Q: Which surface of the target does this nanobody cover? The target is an NAD(P)(+)--arginine ADP-ribosyltransferase from Acanthomorphata.

Target sequence: TTGLMTTDSQTNMELLHLHFIKTLTTSLPLDMATESIDDMYDGCRSNTASVIDLYGVFEWHFNRNFSFAWAFAERNAKKPAHKNLKDDHATVLYLYTKVKHIREEFNKAVKTGKHKYSTDAFKFHYFYFYLTDAIQVLHHTQTRCKTTYHRTWKKFKQNIVNTNMRFGAFTWTTSNKSSAGFNGNVSCFEIYTCLSADITYYSSINQRGQVLIPTYEVFKVTDVLTNDPWCSVVYKLQSTKVPRRYLNCKATEKIHKRCF

Starting nanobody: QVQLVESGGRLVQTGGSLRLSCAASGDTGSLKIVGWFRQAPGKEREFVAAISLSFPLRYYADSVAGRFTISRDNAKNTVALQMNSLKPEDTAIYYCAAPKGKGKPFSMAYWGQGTQVTVSS

Structure prediction before any mutation:
Amino acid sequence: TTGLMTTDSQTNMELLHLHFIKTLTTSLPLDMATESIDDMYDGCRSNTASVIDLYGVFEWHFNRNFSFAWAFAERNAKKPAHKNLKDDHATVLYLYTKVKHIREEFNKAVKTGKHKYSTDAFKFHYFYFYLTDAIQVLHHTQTRCKTTYHRTWKKFKQNIVNTNMRFGAFTWTTSNKSSAGFNGNVSCFEIYTCLSADITYYSSINQRGQVLIPTYEVFKVTDVLTNDPWCSVVYKLQSTKVPRRYLNCKATEKIHKRCF
Amino acid sequence: QVQLVESGGRLVQTGGSLRLSCAASGDTGSLKIVGWFRQAPGKEREFVAAISLSFPLRYYADSVAGRFTISRDNAKNTVALQMNSLKPEDTAIYYCAAPKGKGKPFSMAYWGQGTQVTVSS
Repeated sequence: TTGLMTTDSQTNMELLHLHFIKTLTTSLPLDMATESIDDMYDGCRSNTASVIDLYGVFEWHFNRNFSFAWAFAERNAKKPAHKNLKDDHATVLYLYTKVKHIREEFNKAVKTGKHKYSTDAFKFHYFYFYLTDAIQVLHHTQTRCKTTYHRTWKKFKQNIVNTNMRFGAFTWTTSNKSSAGFNGNVSCFEIYTCLSADITYYSSINQRGQVLIPTYEVFKVTDVLTNDPWCSVVYKLQSTKVPRRYLNCKATEKIHKRCF
Repeated sequence: QVQLVESGGRLVQTGGSLRLSCAASGDTGSLKIVGWFRQAPGKEREFVAAISLSFPLRYYADSVAGRFTISRDNAKNTVALQMNSLKPEDTAIYYCAAPKGKGKPFSMAYWGQGTQVTVSS
């Protein structure tokens, strides 16, 4: 019987050409982002807050850009003006909205950080905790679900109606659908979000309707529209209100209590 | 305003143990965290361990977790680093350091002069 046929050089060129075409036409996924960090600190918020400065000591020495950006944000952030919101919350919201290269580095680390989260390879615990906590503190006073919009230049998979997804990173959005197109018109999102926070007061940008969606919020894709007047592809998302939080409270596993 | 002085560094054999001390003087009432760092020849300074002076909480780099123990001796106003199961890669100058005051972000403002630890094979 004939076994596996090895390809000759001509067949290899055809396979390489097909792979190249496939790569050029492949869209980015919109799935549950299972390689991302989704710690919600549910049940461990106070315990995490008590130890987060120890992470800060470690992380400051490995990320000078973060250190300088944080100091800049401390000097420029608005004073807290909401119940239970602290200086570090205001600072982290200013930092996130002001310093693009830090925001991008941070979101990349979050998006791919599942296996690094409990190791020295993840160096953003201080930032992640305070940003997550800031959203939760603000959300506590802003409990209504809301519609917000997000525009990108990226292409995403389109045959995903009735599936669930997560962005896999913090997602900075606007309630103003007609916002400037500098953020893109290729794939745009209409988002009914229920776990997010309006961060407008603390943002470095003087625009209304700024909403920050946390990492753990799960959305159902209810519609995908093509050739829309607003954007080439429009994704309609509805919060499931049930977060994904696989890494919940895993940050404190690295902190050691040597009692007494 | 705060002075930190390390002591206890010496030559030890692989598998041995050593205890380092960090004595703090000056305006020490404002210190909240003390950390140990090390620098091997030709390498960047790296974090080893930190202790909260406000809570009984400790954090260790992955490379030393389970082998090193950071502790506070309140009677002597010192912070210690107990180093067990020493390896040649632990050879370095060890520094204690503390951030300035109550401000954030944390950056280490006070550094000791360092103490040499050498682990022979």

A: It covers a helical face around target Leu54, Val57, Phe58 and Trp60, plus loops at Asp120 and Lys254 to Arg258. Numbering is sequential along each chain, with no antibody scheme. All structures and binding effects here are computed, not measured. Each candidate is compared with the parent, the best design so far.

Q: Take proline in place of Ser52, which grazes target Leu54 from CDR2, with serine in place of Pro105, which rests on target Trp60 from CDR3. Would this candidate outcompete the parent?

A: No, it is predicted to lose. No reliable pose emerges, so the contacts cannot explain why, and neither substitution can be singled out.

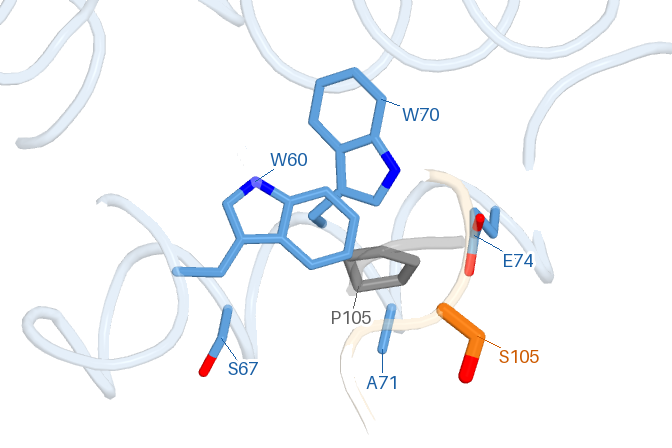
Serine in place of Pro105 near target Trp60 and Trp70, with the old side chain gray, the new orange and target residues blue. Only one of the repeated predictions is pictured each time, with dashes for its possible hydrogen bonds; the text counts only contacts that most of the models share.

Q: Does threonine in place of Pro105, alone, impair binding at that Trp60 contact?

A: No, predicted binding stays about the same, and the parent remains. Threonine only brushes Trp60, so close packing there seems dispensable in this parent.

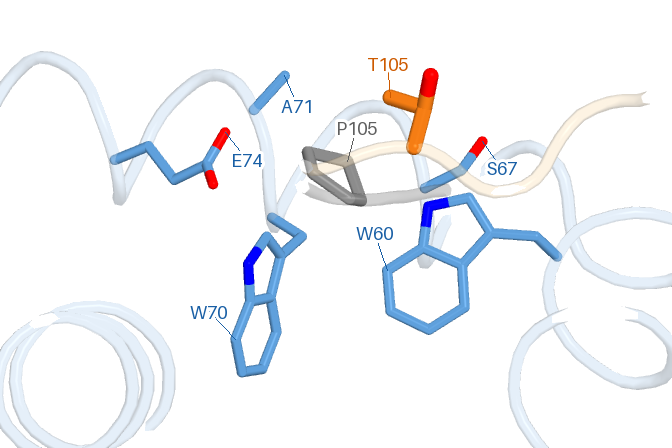
Threonine in place of Pro105, with target Trp60, Ser67 and Trp70.

Q: In CDR2, Tyr59 lies against target Leu54, Tyr55, Phe58, Lys254 and Ile255. Would you expect tryptophan in its place to help?

A: No, it should hinder engagement. The candidate has no dependable pose; perhaps the larger ring fits poorly between helix and loop.

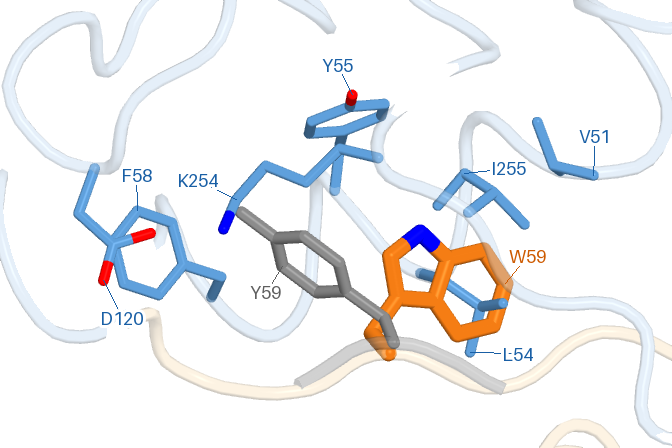
Tryptophan in place of Tyr59, overlaid on the parent's pose, with target Leu54, Phe58 and Ile255.

Q: Ala50 in CDR2 grazes target Leu54 and Val57, and Pro56 skims the target loop around Lys257. Does binding improve with tyrosine in place of Ala50 and tryptophan in place of Pro56?

A: No, predicted binding declines sharply, with no trustworthy pose. Either bulky ring might crowd the interface.

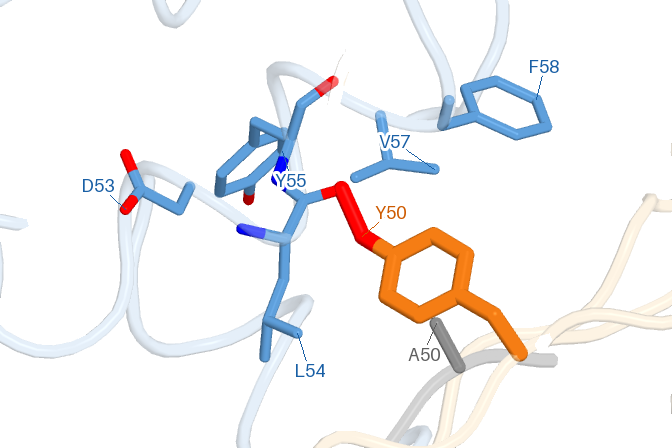
Tyrosine in place of Ala50, with target Leu54, Val57 and Phe58.

Q: Arg58 in CDR2 pairs backbone to backbone with target His256, and touches and hydrogen-bonds to target Arg258. Would tyrosine in its place outcompete the parent?

A: Yes, plausibly it would, and this becomes the parent. Tyr58 keeps the backbone pairing, lies along target His256, Lys257 and Arg258, and hydrogen-bonds to the Lys257 backbone. Binder Pro56 gains a backbone bond to Arg258. A neutral ring probably suits this basic loop better than another positive charge.

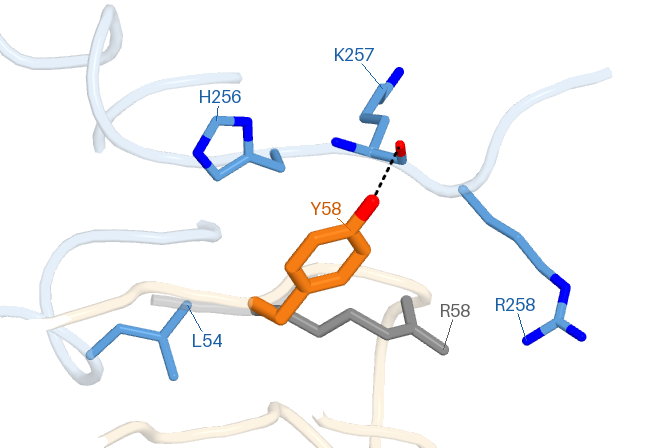
Tyrosine in place of Arg58, with target His256, Lys257 and Arg258.

Q: On this parent, does tryptophan in place of Tyr59, between the target's Leu54 helix and Ile255, impair binding?

A: Yes, binding is predicted to suffer. Tryptophan keeps the other packing partners but loses Ile255, and binder Phe37 leaves target Val57. Tyrosine's shape apparently bridges helix and loop better.

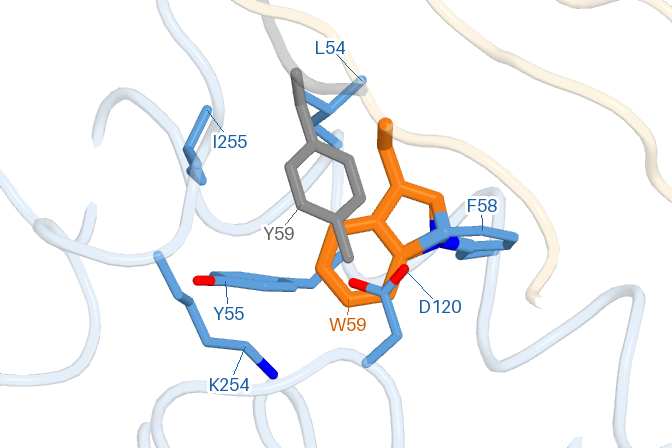
Tryptophan in place of Tyr59, with target Leu54, Phe58 and Ile255.

Q: Ile33 in CDR1 touches target Asp53, Leu54 and Val57. Would you expect valine in its place, with arginine in place of the bridging Tyr59, to help?

A: No, they should hinder engagement severely, and no credible pose forms. Arginine would bring charge into a largely hydrophobic site beside target Lys254, though the shorter valine may contribute.

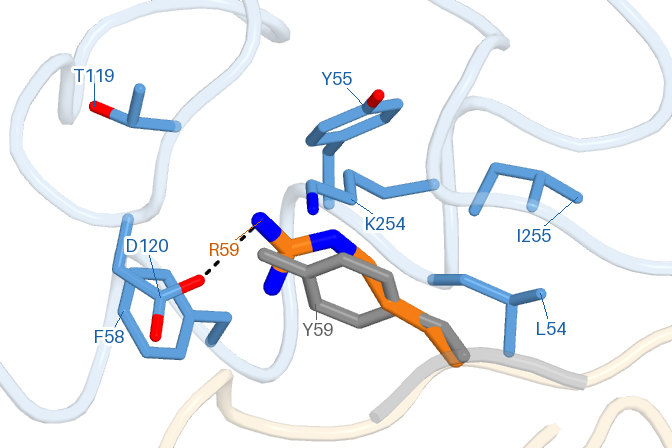
Arginine in place of Tyr59, with target Phe58, Lys254 and Ile255.

Q: Does binding improve with histidine in place of Ser52, which grazes target Leu54, and glycine in place of CDR3's Ser107, which has no lasting contact?

A: Yes, predicted binding improves, and both substitutions carry forward. His52 packs against Leu54, while Gly107 sits lightly by target Val57, Trp60 and His61. Binder Phe37 shifts from Val57 and His61 onto target Phe58 and Phe62, and binder Ala50 reaches Phe58. Histidine may fill a gap and glycine may let CDR3 settle, but their shares cannot be separated.

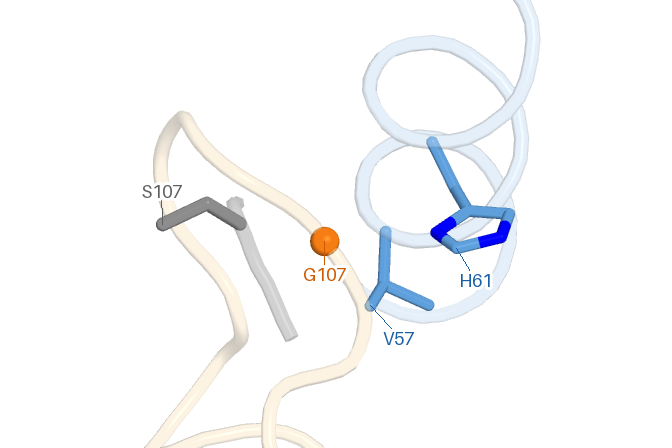
Glycine in place of Ser107, with target Val57 and His61.

Q: Pro99 in CDR3 rests on target Val57. Would arginine in its place outcompete the parent?

A: No, it is predicted to lose heavily. Arginine finds no stable partner, binder Phe37 and Ala50 leave target Phe58, and binder Lys102 leaves target Asp53. Proline probably both covers Val57 and braces CDR3.

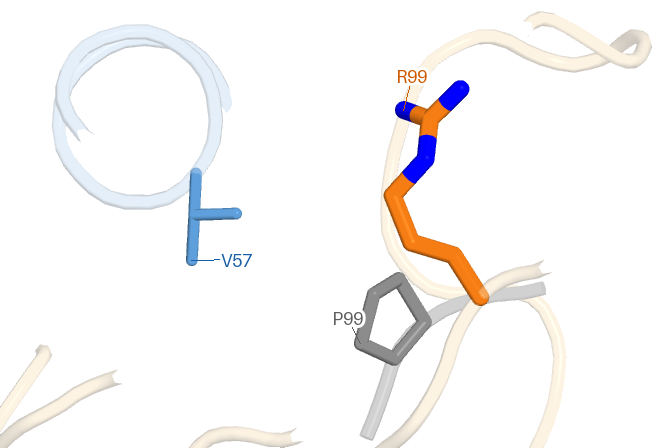
Arginine in place of Pro99, with target Val57.

Q: Tyr58 now lines the target loop from His256 to Cys259. Does proline in its place impair binding?

A: Yes, severely, in the prediction. Proline merely brushes target Ile255, and the His256 backbone pairing disappears. Unlike arginine and tyrosine, it has no backbone NH to donate and little reach, which likely explains the loss.

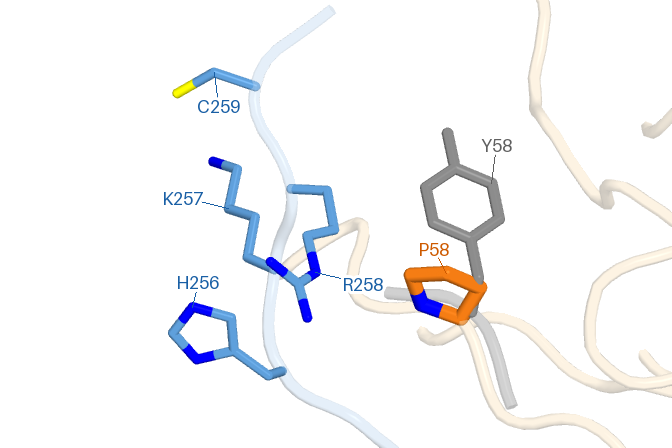
Proline in place of Tyr58, with target His256 to Cys259.

Q: Phe106 in CDR3 touches target Phe68 and Ala71, and its backbone bonds to target Arg64. Would you expect tyrosine in its place, together with proline in place of Tyr58, to help?

A: No, they should greatly hinder engagement. Pro58 again lets go of the loop, and Tyr106 keeps only Phe68. The proline is costly enough alone that the tyrosine cannot be judged.

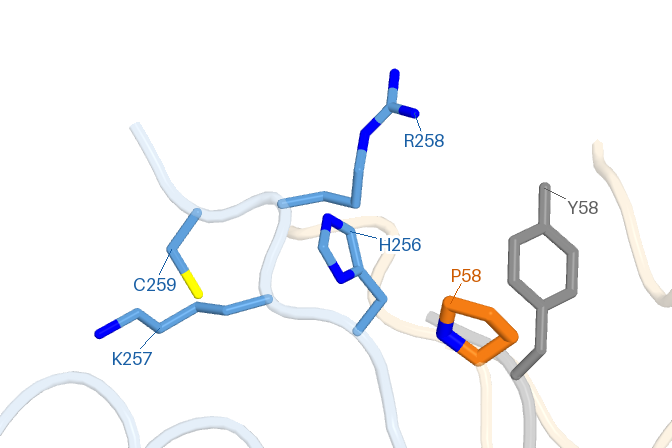
Proline in place of Tyr58, with target His256 to Cys259.

Q: Does binding improve with arginine in place of Pro99, on target Val57, and tyrosine in place of Phe106, on target Phe68 and Ala71?

A: No, modelled binding falls steeply. Both new residues make only glancing contacts, and binder Lys102 loses its salt bridge to target Asp53. Arg99 alone could account for this.

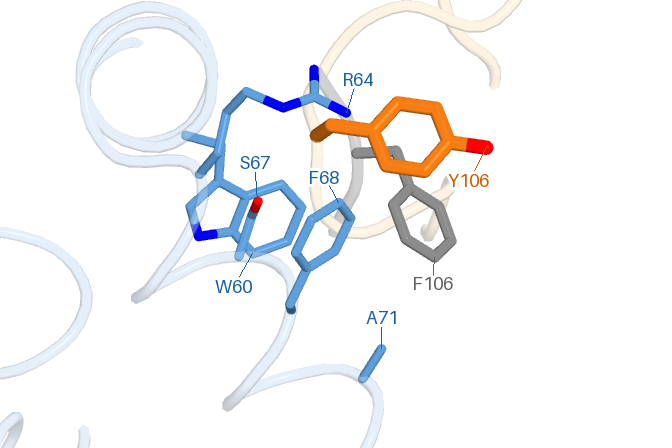
Tyrosine in place of Phe106, with target Trp60, Phe68 and Ala71.

Q: Lys104 in CDR3 lies against target Trp60 and Trp70 and forms a salt bridge with target Asp88. Would asparagine in its place outcompete the parent?

A: No, plausibly it would lose by a wide margin. Asparagine just grazes Trp60, and the salt bridge is gone. The site seems to want both lysine's long hydrocarbon stem and its charged tip.

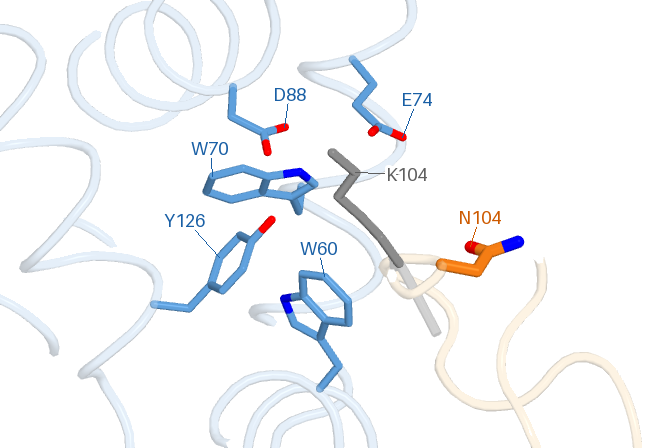
Asparagine in place of Lys104, with target Trp60, Trp70 and Asp88.

Q: Leu57 in CDR2 touches target Val51, Ile255 and Lys257. Pro105 now meets target Trp60, Trp70 and Ala71, with a backbone bond to Ser67. Does threonine in place of Leu57, with isoleucine in place of Pro105, impair binding?

A: Yes, predicted binding is greatly impaired. Thr57 keeps leucine's partners and adds target His256, whereas Ile105 loses both tryptophans and the hydrogen bond. Position 105 may matter more in this parent, though neither substitution is isolated.

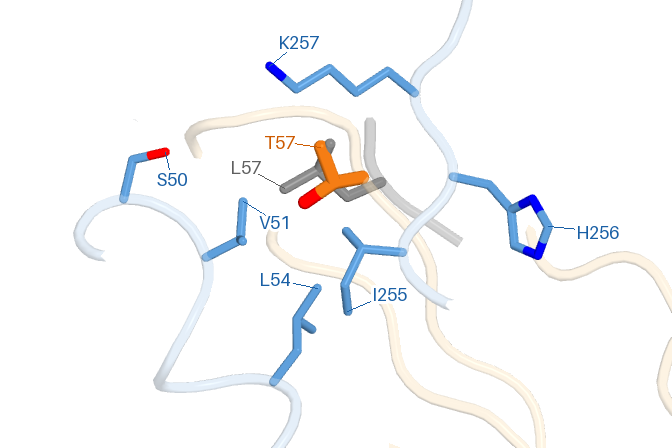
Threonine in place of Leu57, with target Val51, Ile255 and Lys257.

Q: Would you expect help from arginine in place of Gly101, a CDR3 residue without lasting contact, and tyrosine in place of Phe106, beside target Phe68?

A: No, engagement should be much weaker. Arg101 finds no partner. Tyr106 touches target Trp60 and Ala71 and hydrogen-bonds to Glu74, but loses Phe68 and Arg64. Either the shifted ring or the loss of glycine's flexibility could unsettle CDR3.

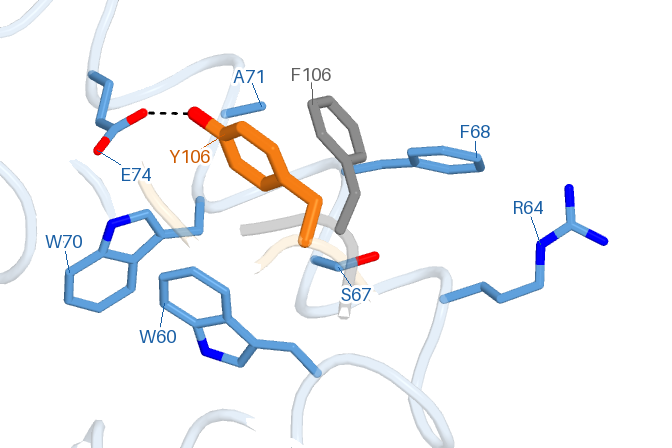
Tyrosine in place of Phe106, with target Trp60, Phe68 and Glu74.

Q: Does binding improve with proline in place of Tyr58, on the target's His256 loop, and glycine in place of Pro105, against the target's tryptophans?

A: No, predicted binding declines sharply, and the nanobody shifts position. Pro58 makes only faint contacts, and Gly105 instead bonds through its backbone to target His61. Losing the loop pairing probably suffices, so glycine's share is unclear.

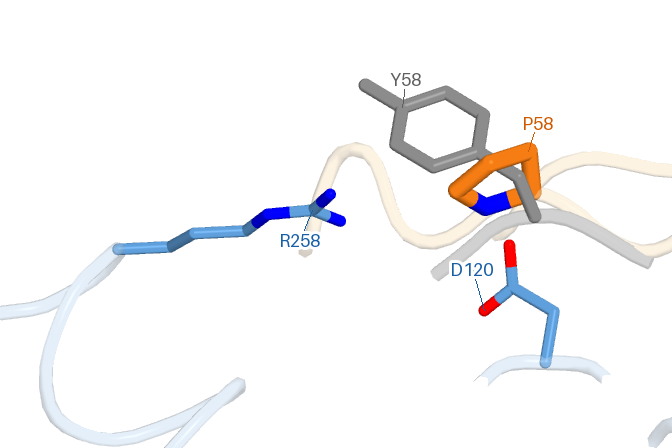
Proline in place of Tyr58, with the parent overlaid on the new pose, near target Asp120 and Arg258.

Q: Which design comes out best overall?

A: The one with tyrosine in place of Arg58, histidine in place of Ser52 and glycine in place of Ser107. It is predicted to bind far better than the start, with moderate confidence in its interface.

Final nanobody: QVQLVESGGRLVQTGGSLRLSCAASGDTGSLKIVGWFRQAPGKEREFVAAIHLSFPLYYYADSVAGRFTISRDNAKNTVALQMNSLKPEDTAIYYCAAPKGKGKPFGMAYWGQGTQVTVSS

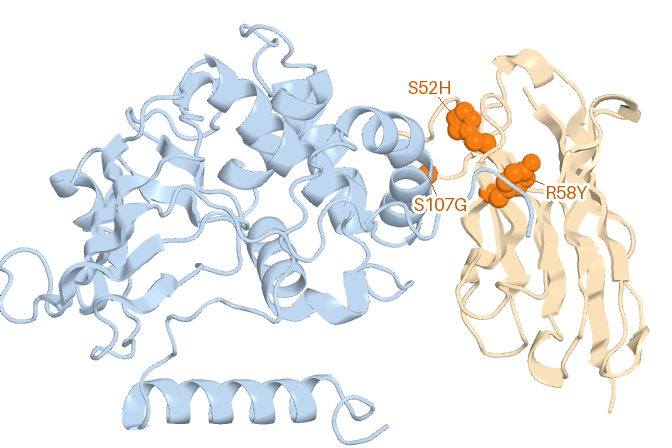
The final complex, with the target pale blue, the binder pale orange and the substituted side chains as orange spheres.

Q: What does this target want from a binder?

A: The predictions favor hydrophobic cover over target Leu54, Val57, Phe58 and Phe62, supplied by binder Ile33, Phe37, Phe47 and Pro99. In CDR2, they favor a neutral aromatic at 58 that pairs backbones with target His256, and tyrosine at 59 to bridge helix and loop. His52 and Gly107 are supported only as a pair.

In CDR3, they favor a long, positive side chain at 104, reaching past the target's tryptophans to Asp88. Pro105 and Phe106 look worth keeping, although their evidence comes mostly from combined substitutions, and threonine at 105 is tolerated in the starting design.

They disfavor proline at 58, tryptophan at 59, arginine at 99 and asparagine at 104. More tentatively, they disfavor arginine at 59 and bulky rings at 50 and 56 together.